# Designing a minibinder against a bacterial DUF4440 protein

The target was a bacterial DUF4440 domain-containing protein. Its site combined a methionine-rich helical stretch, largely hydrophobic strands, and loops bearing prolines and an arginine. The binder was a 68-residue, three-helix miniprotein. All structures and binding outcomes here were predictions, with no experimental measurements behind them.

Target sequence: MSNDEQAIRTLIDTWMSASRRGDTAVVLDLMTDDVVFMTPGRPPFGKVAFAAMSAQMQNVQMEGTAEIEELQVAGDWAFVRNHLNITIRPPGEAAPVHYAGYTLTILRKDASGRWRLSRDANLVAPKV

Starting binder: GKTQFEHMRDLLRTLIKILGDTDEPFVKDVRDDFKKALKALENAPEGDPEALQAYKDAIRVLAQVLGQ

Predicted starting complex, target first:
């Protein structure tokens, strides 16, 4: 496993761990300033919208796994195809909701050698 | 006690209130979907599959933002 591949795998683990504990600052530092998130049925959104949603949802618990199914590095660019299993645990007595599906993520390495998420297409959907 | 749809409506009312203070277009769009899901849950009997689906679709954004 290359150093770049290991760094990307660590980034994904860090992202999932920070998301579980609601640590928005850590997650934001794992993306580029010009990041673009794509989701079905909505216009793409960026870092400001992500931050606003994440910061306001601190009382919503998330659990999940990300299984990397494909990872390819080409110089300072990489892509990852993940399979996600996500459980959202709202506050109060509403039952948890389960999601699964794929993401396609583009990552970029900056001049200091640090990888960050740059583009993400998220295809998760409610599980039956 | 409250039913599951009653808890889901309470959650959506809370999320709508939380998101009401922003001019970010994406967040406003999400807030509107929460309102539509709330109306669907209000107009349907407990356990209605279409209302349940609307709820899950509306809160899906949380899986994306919190569970990348």
């Amino acid at each position: 496993m290359s150093n770049d591949e290991q760094a990307i795998r660590t980034l994904i683990d860090t992202w999932m761990s920070a998301s579980r504990r609601g640590d928005t600052a850590v997650v934001l530092d794992l993306m580029t300033d010009d990041v673009v998130f794509m989701t079905p049925g909505r216009p793409p959104f960026g870092k400001v919208a992500f931050a606003a949603m994440s910061a306001q949802m601190q009382n919503v618990q998330m659990e999940g796994t990300a299984e990397i199914e494909e990872l390819q590095v080409a110089g300072d660019w990489a892509f990852v195809r993940n399979h996600l299993n996500i459980t959202i645990r709202p506050p109060g007595e509403a039952a948890p909701v389960h999601y699964a599906g794929y993401t396609l993520t583009i990552l970029r390495k900056d001049a200091s050698g640090r990888w960050r998420l740059s583009r993400d297409a998220n295809l998760v959907a409610p599980k039956v | 006690g409250k039913t599951q749809f009653e808890h889901m409506r309470d959650l959506l009312r809370t999320l709508i209130k939380i998101l009401g203070d922003t001019d970010e277009p994406f967040v406003k769009d999400v807030r509107d979907d929460f309102k539509k899901a709330l109306k669907a849950l209000e107009n349907a009997p407990e356990g209605d599959p279409e209302a349940l689906q609307a709820y899950k679709d509306a809160i899906r954004v949380l899986a994306q933002v919190l569970g990348q």

Each candidate made swaps in the binder and was compared with the working design, the best one up to that point.

## 1. V30→F and L66→V

This candidate was predicted to bind far less strongly and was dropped. In helix 3, the shorter V66 kept target M62 but no longer reached M57 or V60. In helix 2, F30 spread from target M53 to R42 and F45, while binder D29 lost its salt bridge to R42. Either an underfilled pocket or crowding could have been responsible.

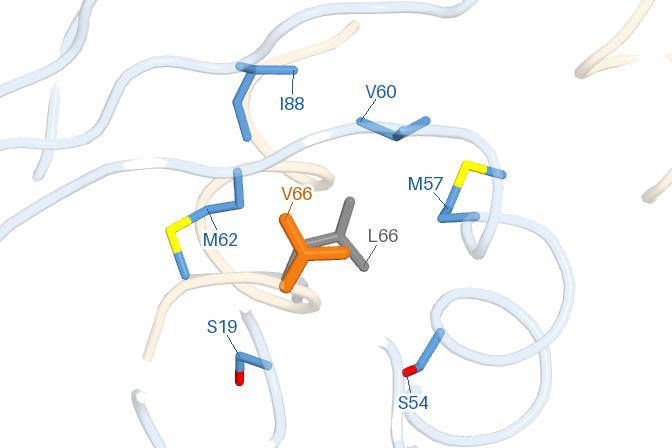
L66→V near target M57, V60 and M62, with the old side chain gray, the new one orange and target residues blue. In every panel, a dashed line is a polar contact in that particular model; the description keeps to bonds found in a majority of the models.

## 2. L19→Q and Q68→D

The pair was predicted to preserve affinity and was not kept. Q19, in helix 1, lost target M57 but gained a backbone hydrogen bond to Q56. At the binder's tail, D68 gave up contact with target W15 and traded a hydrogen bond to D120 for nearby like charge, with surprisingly little net effect.

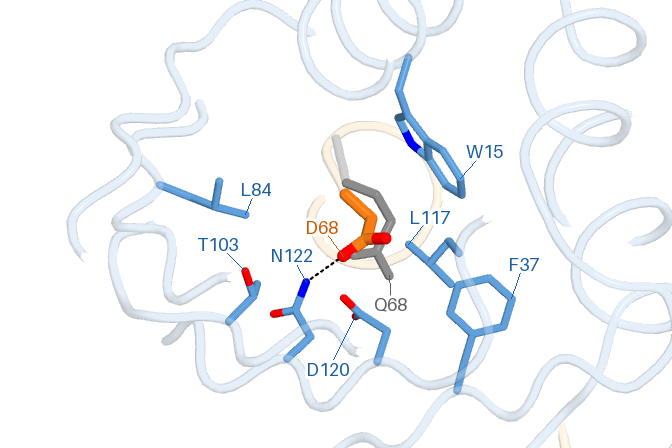
Q68→D near target W15 and D120.

## 3. Q4→Y

In the models, Q4→Y appeared neutral and was set aside. Early in helix 1, glutamine had hydrogen-bonded to the backbone of target E93 and A95. Tyrosine merely rested against A95, suggesting that those bonds contributed little.

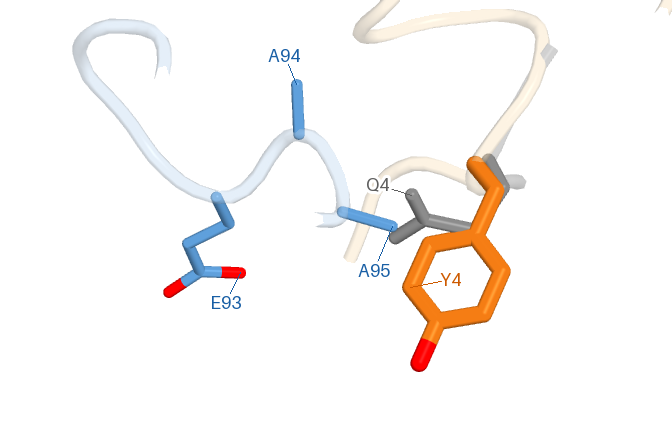
Q4→Y beside target E93, A94 and A95.

## 4. I18→L

The modelled interaction was unaffected by I18→L, so isoleucine stayed. It had leaned on target Q56 from helix 1, whereas leucine only grazed that residue. The contact was probably peripheral.

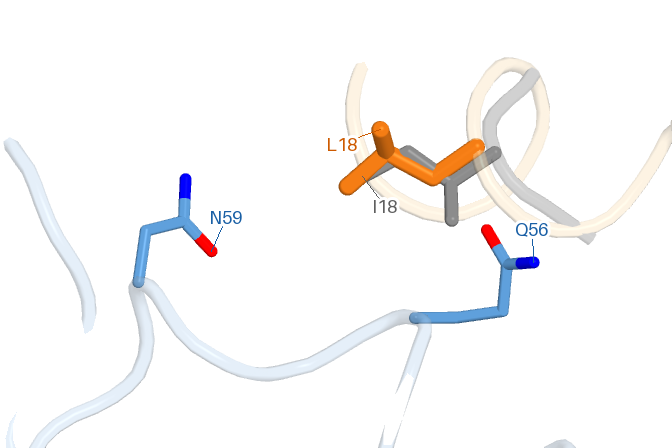
I18→L near target Q56 and N59.

## 5. F26→Y

The F26→Y variant was expected to bind about as strongly and was not adopted. Both rings lay against target R42, F45, A49 and M53 from helix 2, so the added hydroxyl seemed to be tolerated without helping.

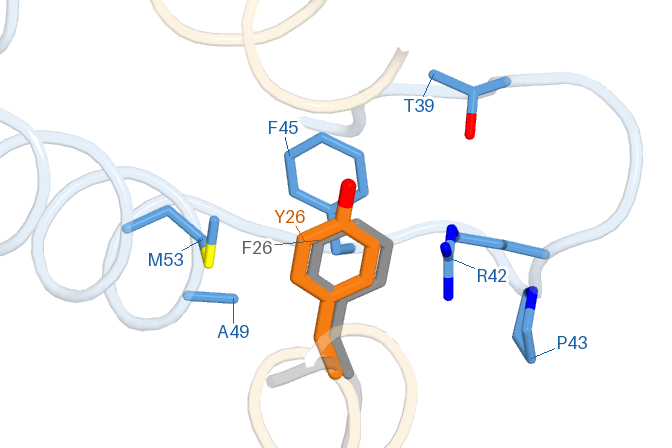
F26→Y among target R42, F45, A49 and M53.

## 6. A63→V

A63→V was predicted to leave affinity about level, and alanine remained. Valine kept the helix 3 contacts with target I86, I88 and Y99 and added V124. Binder V65 meanwhile lost target F50 and S54, perhaps cancelling the gain.

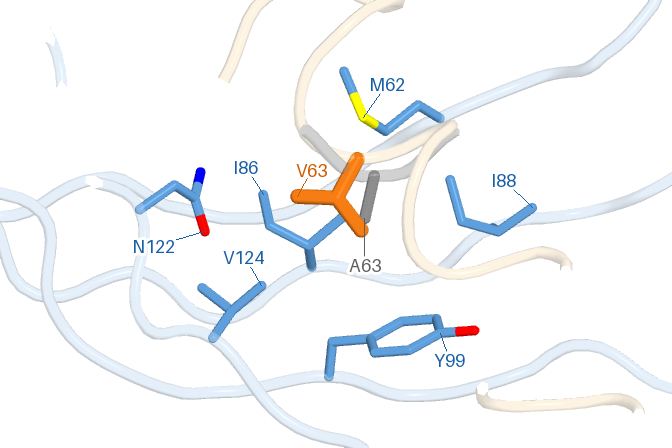
A63→V facing target I86, I88, Y99 and V124.

## 7. F26→Q

Computationally, F26→Q appeared to compromise binding and was rejected. Glutamine kept target F45 and hydrogen-bonded to the backbone of P44 and G46, but let go of R42, A49 and M53. The salt bridge from binder D29 to target R42 also disappeared. Since tyrosine had been tolerated, a broad aromatic face probably suited this patch better than an amide.

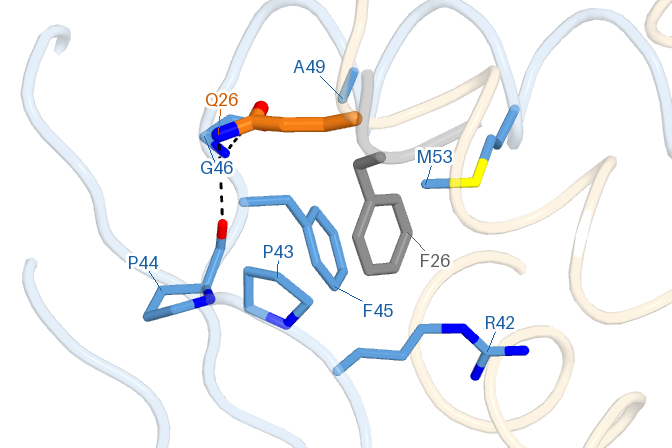
F26→Q near target R42, P44, F45 and G46.

## 8. V27→L

The predicted interaction benefited from V27→L, which entered the working design. Both side chains touched target M53 from helix 2, so direct contacts did not explain the gain. The longer leucine may have reseated the helix: binder D29 and D33 settled against target P43 and R42 respectively, while binder F26 left A49 and M53.

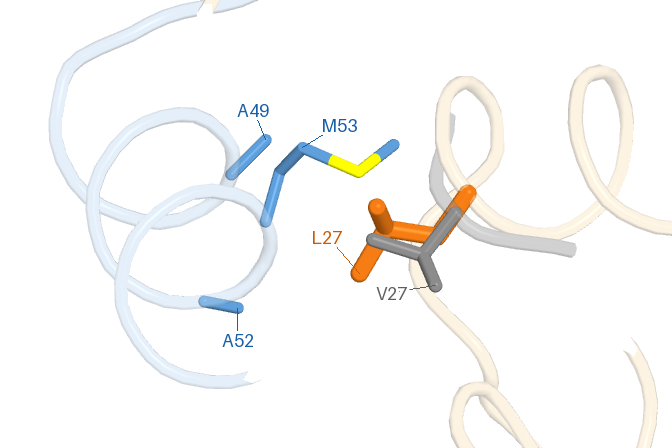
V27→L beside target A49, A52 and M53.

## 9. R60→L

This variant was predicted to bind about as well and was not retained. In helix 3, leucine kept arginine's contacts with target Y99 and V124 and added A125 and P126, but lost a backbone hydrogen bond to Y99. The positive charge seemed dispensable.

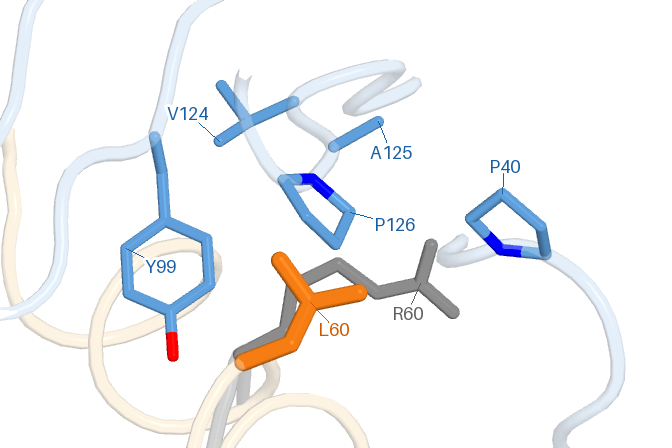
R60→L near target Y99, V124, A125 and P126.

## 10. L15→G and A63→I

Together these swaps were predicted to reduce affinity sharply, and both were discarded. In helix 1, L15 had touched target M57, whereas glycine, which also tends to destabilize helices, made no lasting contact. I63 added target V124 to alanine's partners, as the tolerated valine had. That cast some suspicion on glycine, although isoleucine's extra bulk could not be cleared.

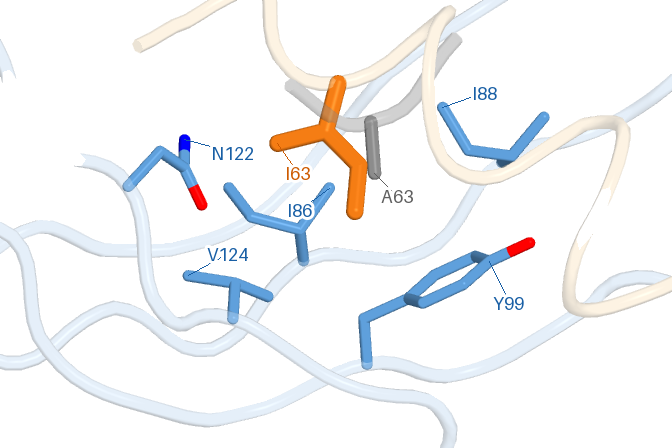
A63→I facing target I86, I88, Y99 and V124.

## 11. L66→F

In the predictions, L66→F appeared to boost binding, and it joined L27 in the working design. Leucine had touched target M57, V60 and M62. Phenylalanine left V60 but added M16, S19, R20, E63, G64 and I86, while its backbone hydrogen-bonded to W15 as well as S19. The ring probably filled a roomy pocket between the target's helices and strands more completely.

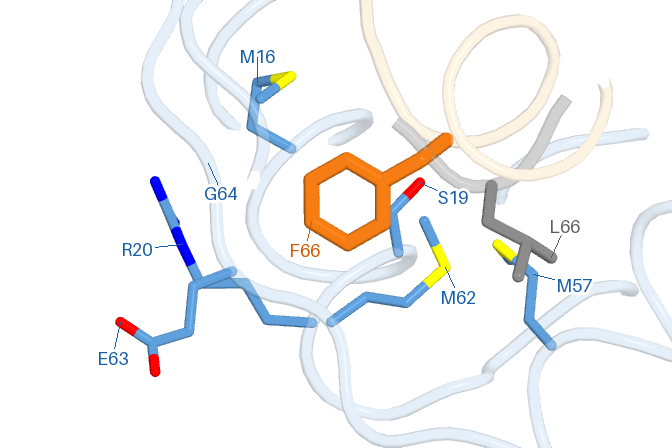
L66→F among target M16, S19, R20, M57 and M62.

## 12. L15→E and V30→I

The computed interaction was essentially unaffected, and neither swap was kept. Binder L15 by now lay against target Q56, and glutamate held that contact while adding a hydrogen bond to N59, plausibly suiting these polar neighbours. I30 touched target R42 and M53 just as valine had.

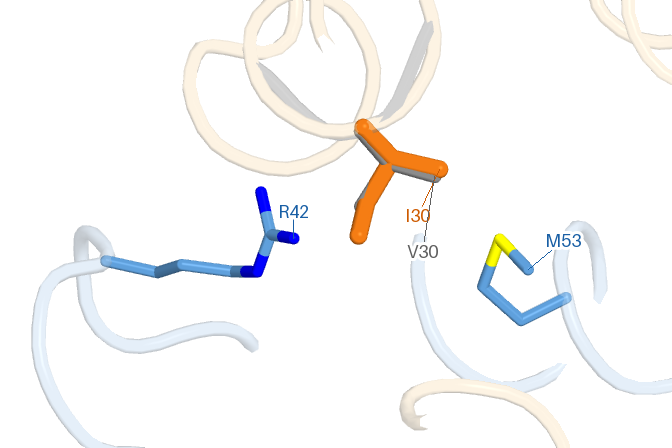
V30→I beside target R42 and M53.

## 13. P25→F and A63→N

This candidate was expected to bind comparably and was passed over. In helix 2, F25 lost proline's contact with target P43. N63 kept target Y99, exchanged I86 for V124 and hydrogen-bonded to N122. The binder also shifted on the target, making either swap hard to interpret.

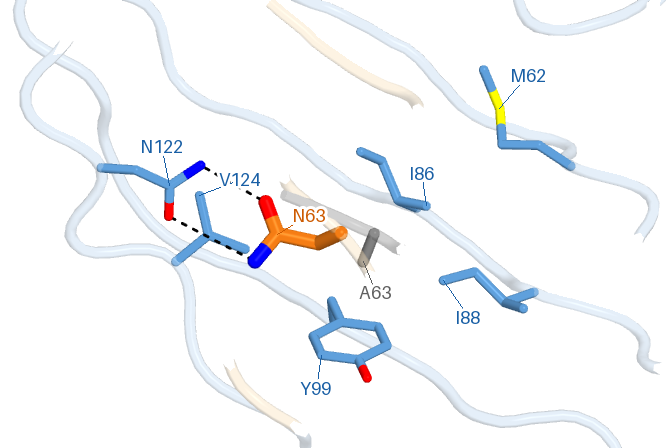
A63→N near target I86, Y99, N122 and V124.

## 14. V30→A and L62→A

The pair was predicted to lower affinity and was abandoned. A30 hardly reached valine's partners, target R42 and M53. In helix 3, position 62 moved from target Q56 and M62 to M57 and I88. Both swaps removed hydrophobic bulk and may have loosened the fit, but their shares could not be separated.

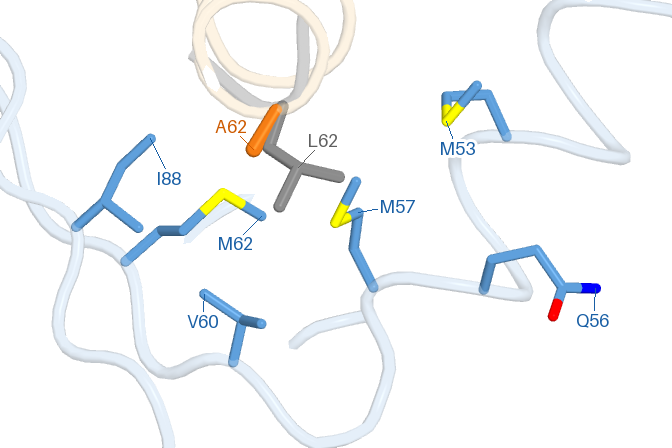
L62→A among target Q56, M57, M62 and I88.

## 15. I18→G and I59→L

In the models, these swaps appeared to boost binding, and both entered the working design. G18 only brushed target Q56, where isoleucine had rested, and L59 in helix 3 touched target I88 as its predecessor had. Elsewhere, binder L11 regained target P90 and binder T14 met N59. Helix 1 may have settled differently, but the contacts gave no clear explanation, and neither swap could be credited alone.

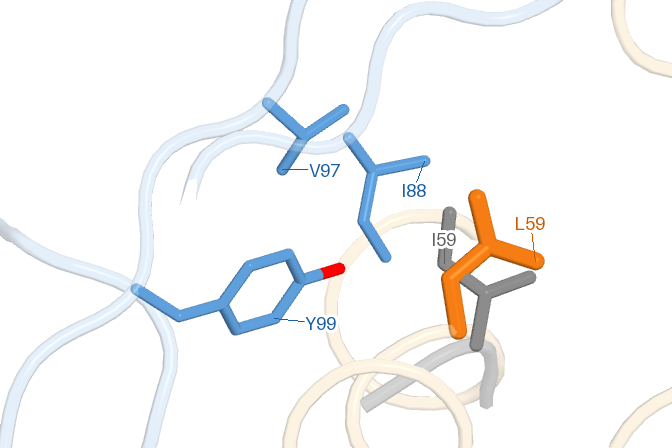
I59→L near target I88, V97 and Y99.

## 16. F34→D and A63→F

The predicted interaction suffered badly, and the pair was dropped. In helix 2, F34 had lain against target M53, a contact aspartate did not maintain. F63 kept target I86 and Y99 and added V124. A charge in a hydrophobic spot, an oversized ring at 63, or both could have caused the decline.

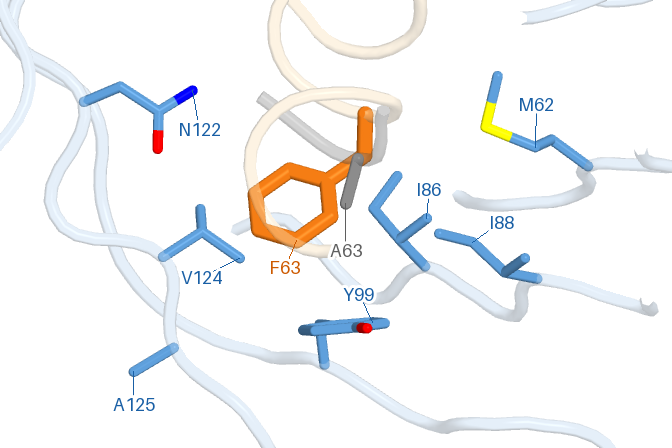
A63→F facing target I86, Y99 and V124.

## 17. P25→V

The P25→V variant was predicted to bind much as before, so proline stayed. Valine scarcely met target P43, which proline had touched, suggesting that little depended on this contact.

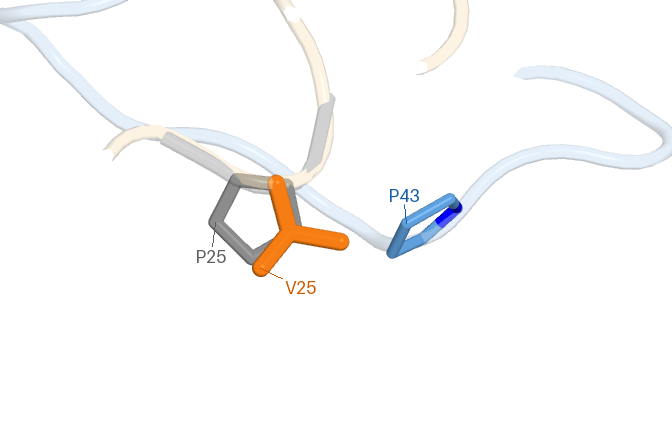
P25→V beside target P43.

## 18. K56→I

K56→I was predicted to maintain affinity and was not taken up. Isoleucine kept lysine's helix 3 contacts with target V97 and P126 and its backbone hydrogen bond to Y99, and also leaned on Y99. Lysine had probably contributed through its hydrocarbon stem more than its charge.

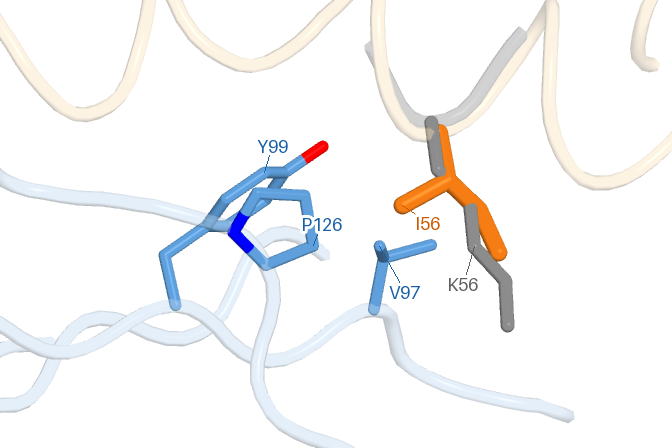
K56→I near target V97, Y99 and P126.

## The resulting design

The best design was candidate 15, carrying I18→G, V27→L, I59→L and L66→F. It was predicted to bind far better than the starting binder, with a confidently modelled interface.

Final binder: GKTQFEHMRDLLRTLIKGLGDTDEPFLKDVRDDFKKALKALENAPEGDPEALQAYKDALRVLAQVFGQ

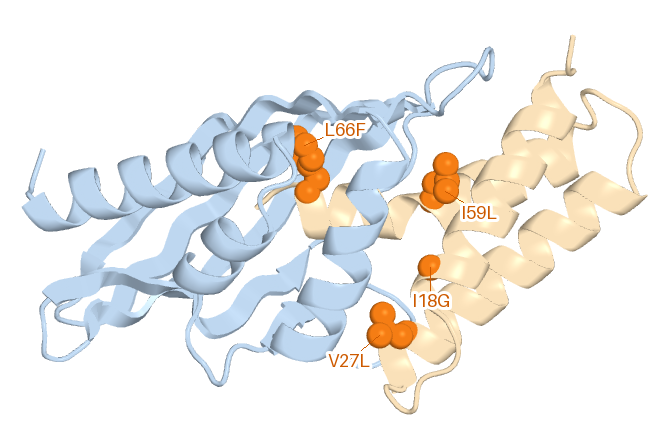
The final complex, with the target pale blue, the binder pale orange and side chains that differ from the start as orange spheres.

## What the target wanted

The predictions favored a hydrophobic anchor on binder helix 3, with phenylalanine at 66 in the pocket around target M16, M57 and M62. Binder L59, L62, A63 and V65 extended that surface across target M53, I86, I88 and Y99. Extra bulk at 63 brought no predicted gain, and positions 56 and 60 did not need their charges.

On helix 2, the models favored an aromatic ring at 26, leucine at 27 and a medium aliphatic residue at 30. Binder F34 covered target M53, while D29 and D33 formed salt bridges with target R42. Positions 4, 18 and 25 were permissive.

The clearest swap to avoid was F26→Q, which gave up aromatic packing for hydrogen bonds. The other warnings came only from paired swaps: smaller residues at 62 or 66, glycine at 15, alanine or phenylalanine at 30, aspartate at 34, and isoleucine or phenylalanine at 63.